Mutating a helical minibinder against a Helicobacter pylori repeat protein

A phenylalanine stood near the middle of the binding site on the target, a tetratricopeptide repeat protein from Helicobacter pylori. Around its ring, neighbouring helices presented valines, leucines and small residues, mixed with amide side chains and bordered by charges. The starting minibinder had 67 residues and lay against this surface with two helices and the loop between them. No binding measurements enter this account, and every structure and effect is a prediction.

Target sequence: GVLYQKGEGVEKDLTKAAYFYSKACDLKYGGGCGNLGVLYQKGEGVEKDLTKAAYFYSKACELKESFGCGALAVLYINGQGVEKDLTKADQYISKACKLGDQEACEVLKEK

Starting binder: MSPEKAAEFSILLSLYNEVLEVGDEVMEPLAKNGEVSPATRRLIKKAYRKMADNLRRDMEEILEEAQ

The two are predicted to dock like this:
């Protein structure tokens, strides 16, 4: 009873997860940057902040995590946390392609 | 499974669910945006699935260690 409640609270503490992913991102683990971006996009464990979400997705993309490039592109497409900019979205899709994401390359060919 | 690994697993599972939810949420406005091709929508959905897959692999490693 009590142990499960305390353990469940610790196990669901996404604020601690945000702290650990912030450290992972500082250590250049791009996956940590991307996970932190999701937490800011949802407002889970941290206060929702789409501008910070875009920043951390950008860091993931710089660290060669192509999913960060795609996530950032969506924020530019929807104007979330950044001003809507389809040209910048295309630039990040192009970077995902260069990182080996074949589907991103196919998107660029359709243009 | 040690209490530390159980706590890590629970955090990873929560984040995995949040990634799937964000993926679903971003797709709704994309489906209504005529400037976005079906290929672009698939790419974006795949990006969030890649994040979720990485978390799932981390969870699988914890389970393998616990035997």
């Amino acid at each position: 009873g009590v142990l499960y409640q305390k353990g469940e609270g610790v196990e669901k503490d996404l604020t601690k997860a945000a702290y650990f992913y912030s450290k992972a991102c500082d250590l250049k683990y791009g996956g940590g940057c991307g996970n932190l971006g999701v937490l800011y996009q949802k407002g889970e464990g941290v206060e929702k902040d789409l501008t910070k979400a875009a920043y951390f997705y950008s860091k993931a993309c710089e660290l060669k995590e192509s999913f960060g490039c795609g996530a950032l592109a969506v924020l530019y497409i929807n104007g979330q946390g950044v001003e809507k900019d389809l040209t910048k979205a295309d630039q990040y899709i192009s970077k995902a392609c260069k990182l080996g994401d074949q589907e991103a390359c196919e998107v660029l060919k359709e243009k | 499974m040690s209490p530390e690994k159980a706590a890590e697993f629970s955090i990873l599972l929560s984040l995995y669910n949040e990634v799937l939810e964000v993926g679903d949420e971003v797709m709704e406005p994309l489906a209504k945006n005529g400037e976005v091709s079906p290929a672009t929508r698939r790419l974006i959905k795949k990006a969030y699935r890649k994040m979720a897959d990485n978390l799932r692999r981390d969870m699988e490693e914890i389970l393998e260690e616990a035997q």

On the binder's first helix, L15 rested against target Y21, N35 and L39, V26 met target V74, and E21 and E25 formed salt bridges with target K42. On the second, L43 sat among target I93, E103, A104 and V107, while A47 and M51 touched the central phenylalanine, F67. Each design was made from, and compared with, the best one so far, called the parent.

Design 1 combined A7G, L12M and V26E in the first helix and was a far poorer predicted binder. In the parent, A7 had no lasting contact, L12 grazed target Y21, and V26 lay on target V74. The variant could not be placed reliably. A charge against a valine may have been costly, and glycine tends to loosen helices, but these effects were not separated.

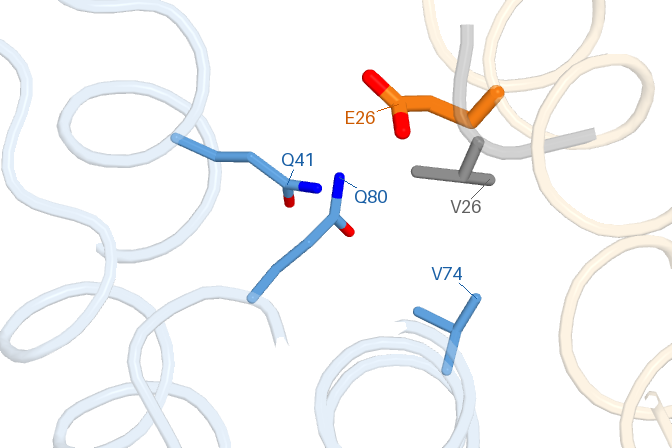
V26E overlaid on the parent's pose near target Q41, V74 and Q80, with the old side chain gray, the new one orange and target residues blue. Dashes in these pictures mark polar contacts in a single prediction; the description keeps to bonds found in a majority of the models.

Design 2 made a single mutation in the second helix, Y48H, and the predicted loss was large. The tyrosine had hydrogen-bonded to target Q41 and leaned on target A71, whereas histidine gave no dependable binding pose. Its smaller, more polar ring probably filled this space poorly.

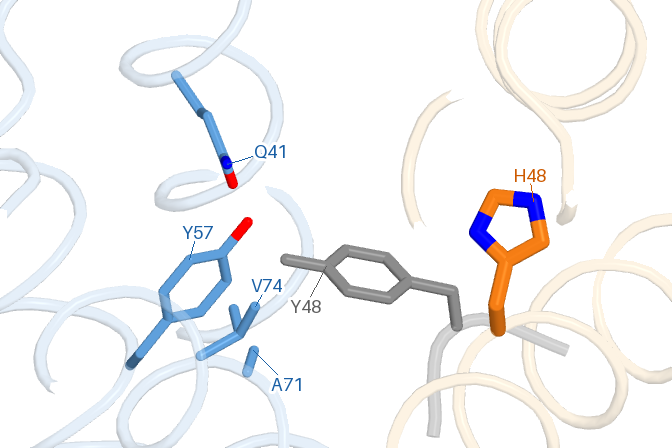
Y48H overlaid on the parent's pose, with target Q41, Y57, A71 and V74.

With E18K, L30F and E35N in design 3, the modelled interaction got much weaker. Binder E18 had touched target K42 and E44, L30 had covered target V74 and I77, and the loop residue E35 had paired with target K84. No trustworthy pose emerged. Removing the loop's charge, placing a lysine beside a lysine and crowding the site with a ring were all possible causes.

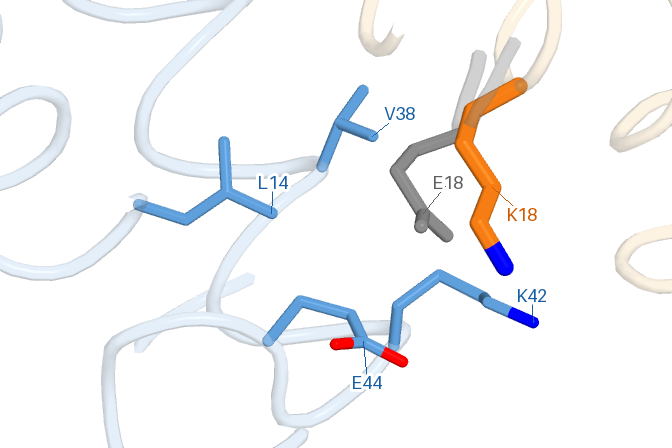
E18K overlaid on the parent's pose, with target L14, V38, K42 and E44.

Design 4 carried I11V, L43G and A47V, and the predicted effect was negative. Binder V11 settled against target D13 and A17, but G43 only brushed the patch that leucine had filled, and V47 kept target F67 while losing G70. The hydrogen bond from binder Y48 to target Q41 also disappeared. Stripping the side chain from position 43 seemed the likeliest cost, though it was not tested alone.

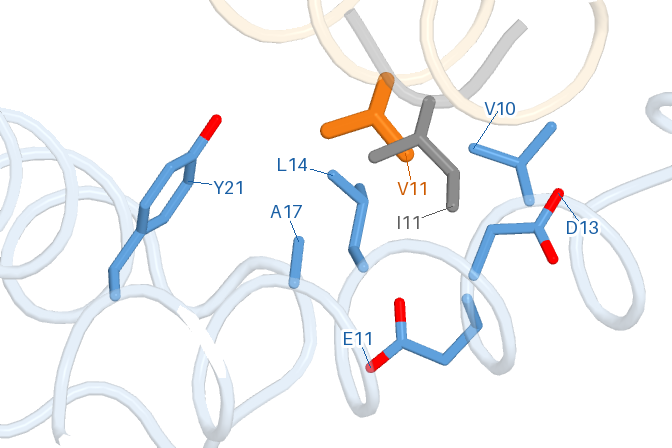
I11V with target V10, E11, D13, L14, A17 and Y21.

S14W and E25R, both in the first helix, gave design 5 a large predicted loss. Binder S14 had only skimmed target L14, and E25 had formed a salt bridge with target K42. The variant's position was too uncertain to assign contacts. Arginine would be expected to repel that lysine, and tryptophan may have been too bulky for the space a serine had occupied.

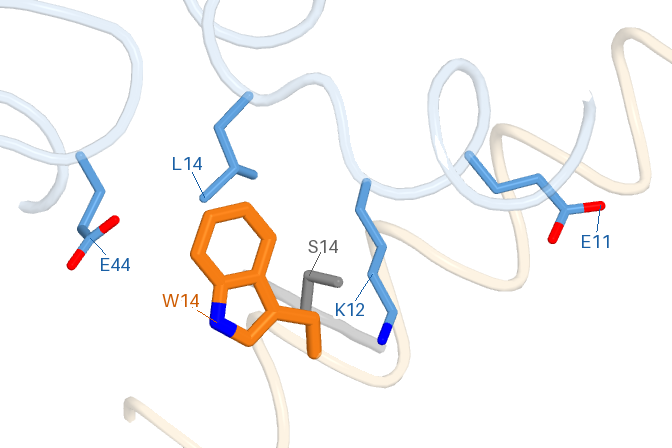
S14W overlaid on the parent's pose, with target E11, K12, L14 and E44.

Design 6 introduced L15M alone, and predicted affinity was higher. Methionine kept the leucine's contacts with target Y21, N35 and L39 and also reached target L14. Nearby, binder S10 gained a hydrogen bond to target D13 and binder I11 met target K16 and A17, although binder L30 left target V74. The longer, unbranched side chain may have let this part of the first helix settle more closely. This design became the parent.

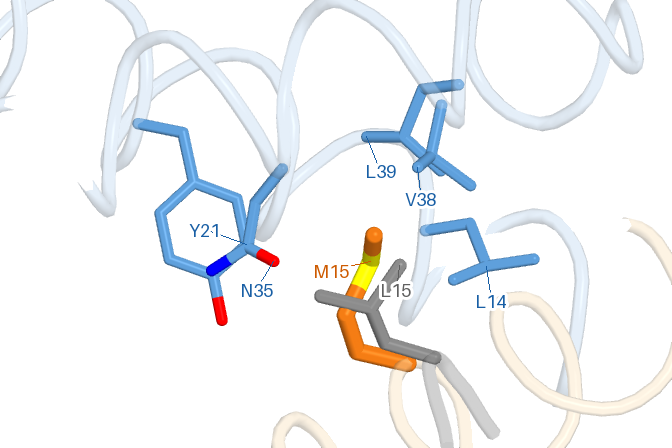
L15M with target L14, Y21, N35, V38 and L39.

Design 7 added S14A and M51Q, and the modelled interaction got much stronger. At binder position 14, alanine gave up the hydrogen bond that serine now made to target D13 but stayed against target L14. At position 51, methionine had touched target G34 and F67, while glutamine kept F67 and hydrogen-bonded to target N35.

Glutamine can lay its methylene groups on a ring while its amide finds a polar partner, which plausibly suited this mixed surface, and alanine favors a helix more than serine does. Either mutation could have supplied most of the gain, and both passed into the new parent.

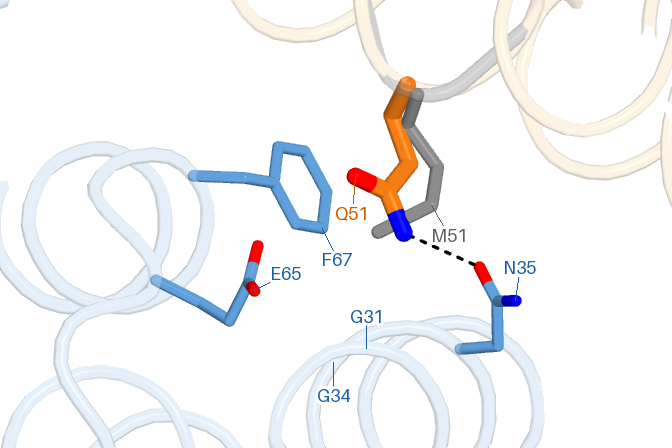
M51Q with target G31, G34, N35, E65 and F67.

In design 8, E35D and Y48F left predicted affinity about the same. The shorter acid in the binder's loop still paired with target K84 and touched L86. In this parent, binder Y48 lay on target F67 without its earlier hydrogen bond, and phenylalanine did likewise, suggesting that the hydroxyl was dispensable. The parent was retained.

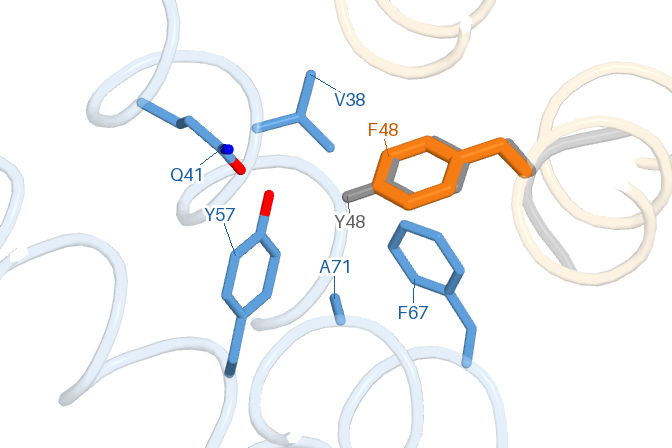
Y48F with target V38, Q41, Y57, F67 and A71.

Design 9 tried Y48H on the current parent, and the predicted effect was strongly negative. Where tyrosine had rested on target F67, histidine again left the binder without a reliable placement. Read alongside design 8, this suggested that the position depended on a larger, more hydrophobic ring rather than on hydrogen bonding.

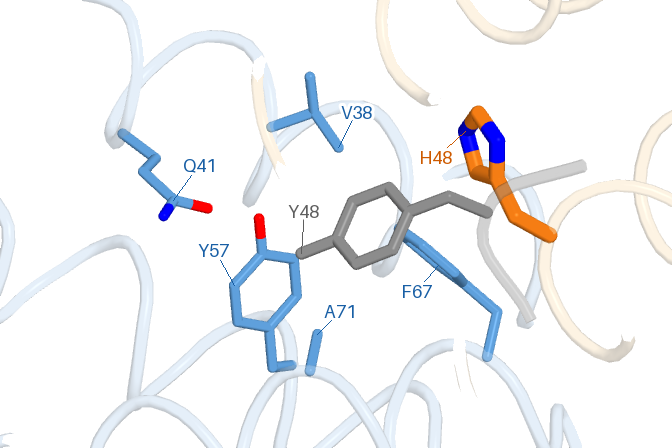
Y48H with target V38, Q41, Y57, F67 and A71.

Design 10 brought together P29Q, Y48F and K50R and was a better predicted binder. Late in the first helix, Q29 hydrogen-bonded to target N78, which proline had merely touched. Binder F48 stayed on target F67, and R50 formed a salt bridge with target D101, where the parent's lysine had held no stable contact. Binder L30 and V36 both came away from target I77.

Because Y48F had been part of a neutral design, the new polar contacts were the more plausible source of the gain, with arginine's broad charged group well suited to an aspartate. All three mutations were carried forward.

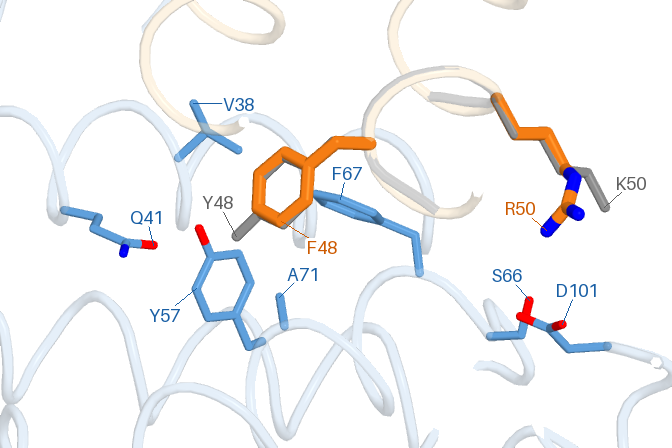
Y48F and K50R with target V38, Q41, Y57, S66, F67, A71 and D101.

A7E and E35D made up design 11, whose predicted effect was neutral. Binder E7 formed a salt bridge with target K16 where alanine had lacked a steady partner, and D35 kept the bridge to target K84 while adding contact with L86. Exposed ion pairs often do little more than repay the cost of displacing water, which may have applied here. Neither mutation was kept.

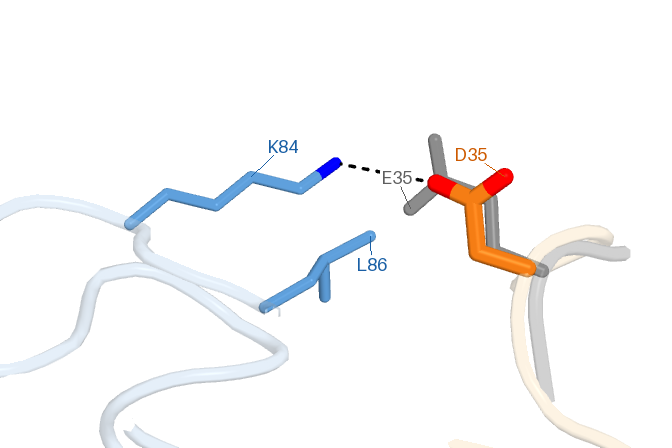
E35D with target K84 and L86.

Design 12 tested E18V, with no appreciable predicted gain or loss. Valine removed a negative charge from beside target E44 and still touched target L14, K42 and E44. However, it no longer reached target L39, and binder V19 lost target V38. Reduced repulsion and reduced packing may have cancelled, and the parent kept E18.

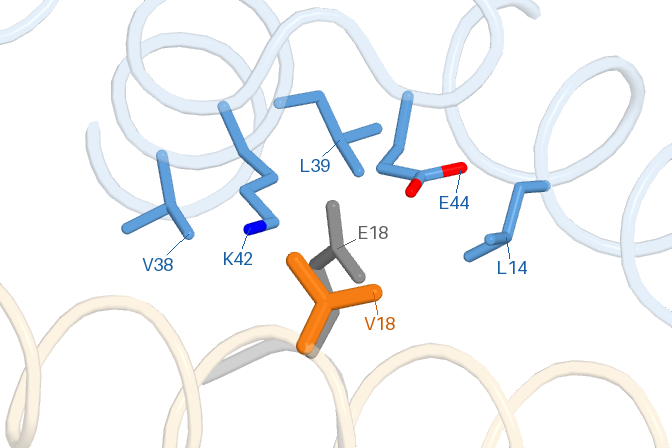
E18V with target L14, V38, L39, K42 and E44.

When design 13 paired E35D with L43M, the modelled interaction hardly changed. Binder D35 again held target K84 and touched L86, while M43 occupied the leucine's place among target I93, E103, A104 and V107. Each mutation preserved the chemistry of its position, and neither was adopted.

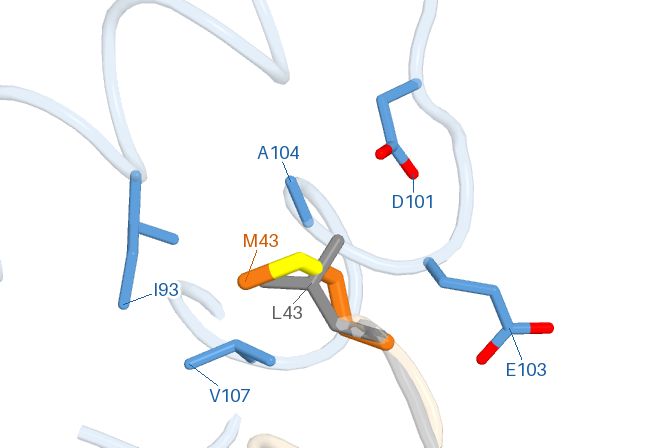
L43M with target I93, D101, E103, A104 and V107.

Design 14 isolated L43M and was about as good a predicted binder as the parent, which stayed in place. Methionine touched the same target residues as leucine. The previous result was therefore unlikely to have concealed a gain from one mutation and a loss from the other.

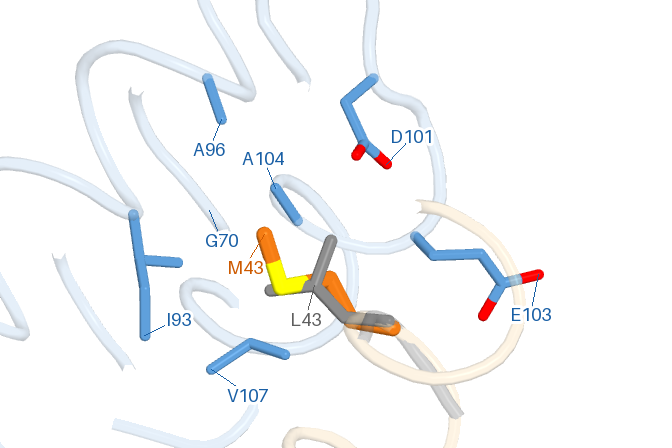
L43M with target G70, I93, A96, D101, E103, A104 and V107.

Design 15 exchanged neighbours in the second helix through L43I and I44L, and predicted affinity was far lower. Binder I43 kept target I93 and A104 but traded E103 and V107 for L108, while L44 lay on target G70 and V74 as isoleucine had. Contacts around target K42 shifted too. Moving the branch points of these side chains may have altered how the helix sat, but the contacts did not explain so large a loss.

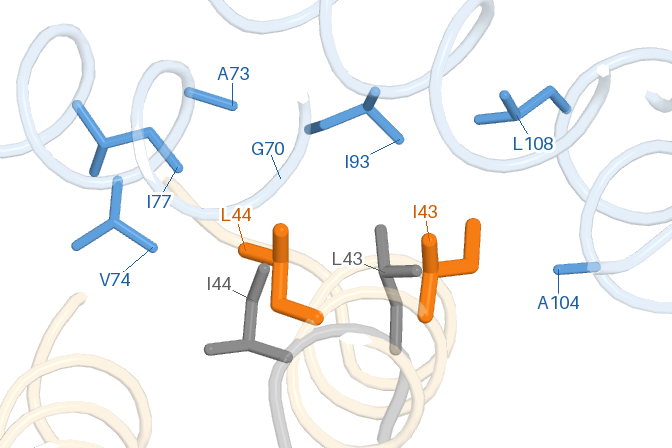
L43I and I44L with target G70, A73, V74, I77, I93, A104 and L108.

L63E, near the end of the second helix, left design 16 level with the parent in predicted affinity. Neither leucine nor glutamate made a lasting contact there. A salt bridge appeared between binder R42 and target E103 without evident benefit, and the mutation was dropped.

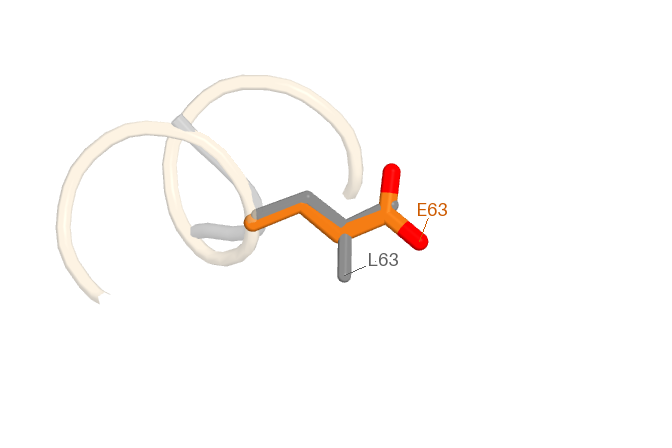
L63E, with no target residue close enough to be drawn.

Design 17 combined A7E, E35D and L43M, and the predicted effect was negligible. Binder E7 gained packing and a salt bridge with target K16, D35 held target K84 and L86, and M43 reproduced the leucine's contacts. Pooling mutations from neutral designs did not displace the parent.

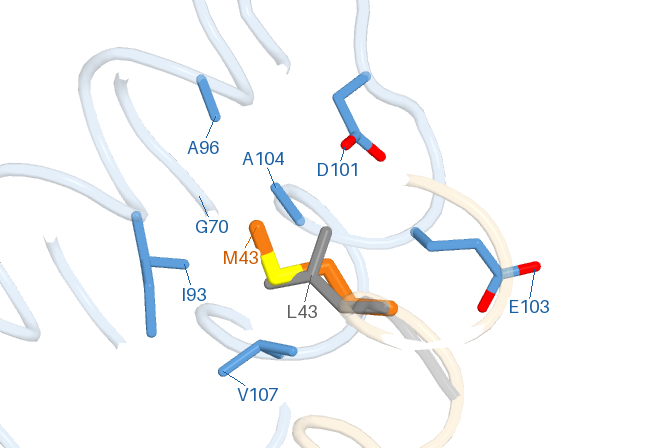
L43M among target G70, I93, A96, D101, E103, A104 and V107.

With S10A and L43M in design 18, the modelled interaction stayed about as strong. Binder A10 lost the serine's hydrogen bond to target D13 and barely reached that residue, while M43 filled its usual patch. Since L43M alone was neutral, this peripheral hydrogen bond appeared to contribute little. The parent was unchanged.

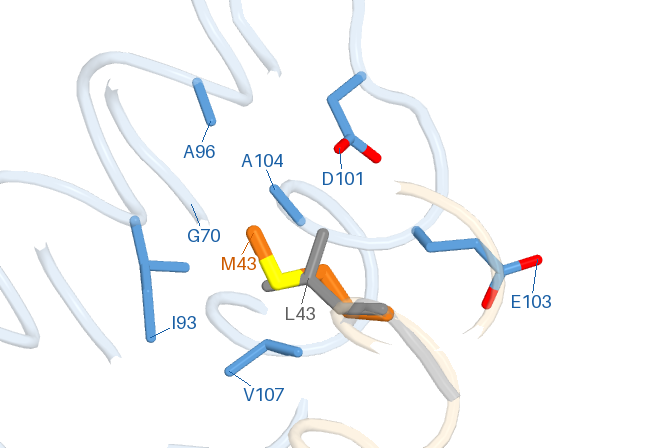
L43M beside target G70, I93, A96, D101, E103, A104 and V107.

Design 19 placed E21F and E25K in the first helix, and the predicted loss was large. Binder E21 had sat near the like charge of target E44, and E25 had lain against target K42 in a salt bridge. No credible pose was found for the variant. As in design 5, a positive charge facing that lysine was a likely cause, though both designs carried a bulky second mutation.

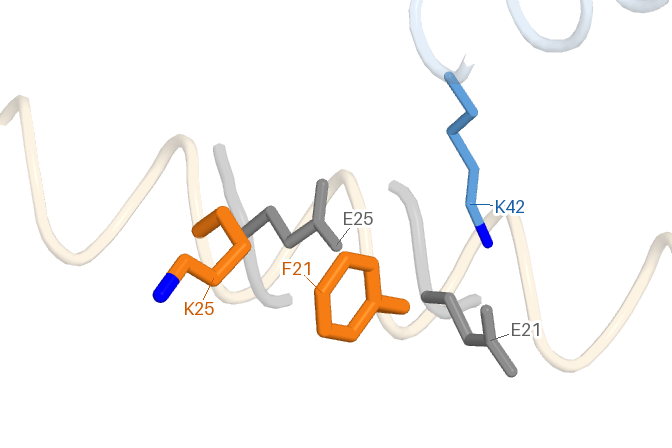
E21F and E25K with target K42.

The best overall was design 10, a far better predicted binder than the start, carrying S14A, L15M, P29Q, Y48F, K50R and M51Q.

Final binder: MSPEKAAEFSILLAMYNEVLEVGDEVMEQLAKNGEVSPATRRLIKKAFRRQADNLRRDMEEILEEAQ

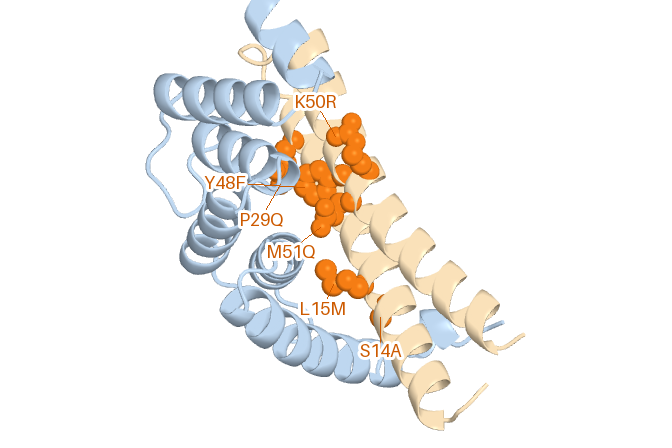
The final complex, with the target pale blue, the binder pale orange and the side chains that differ from the start as orange spheres.

Taken together, the predictions favored a hydrophobic face spread over both binder helices. On the first, this meant methionine at 15 against target Y21 and L39, a small residue at 14, and valines at 19, 22 and 26 across target V38 and V74. On the second, it meant phenylalanine or tyrosine at 48 against target F67, leucine or methionine at 43 by target I93 and V107, and the original isoleucine at 44. Polar partners completed the favored interface: binder Q51 for target N35, Q29 for target N78 and R50 for target D101, each introduced alongside other mutations, plus acids at 25 and 35 for target K42 and K84.

The predictions most directly disfavored histidine at binder position 48. On the evidence of combined mutations, they also argued against a positive charge at 25, an acid at 26, tryptophan at 14, glycine at 43, and exchanging the residues at 43 and 44. An extra salt bridge at the rim, such as the one to target K16, brought no predicted gain.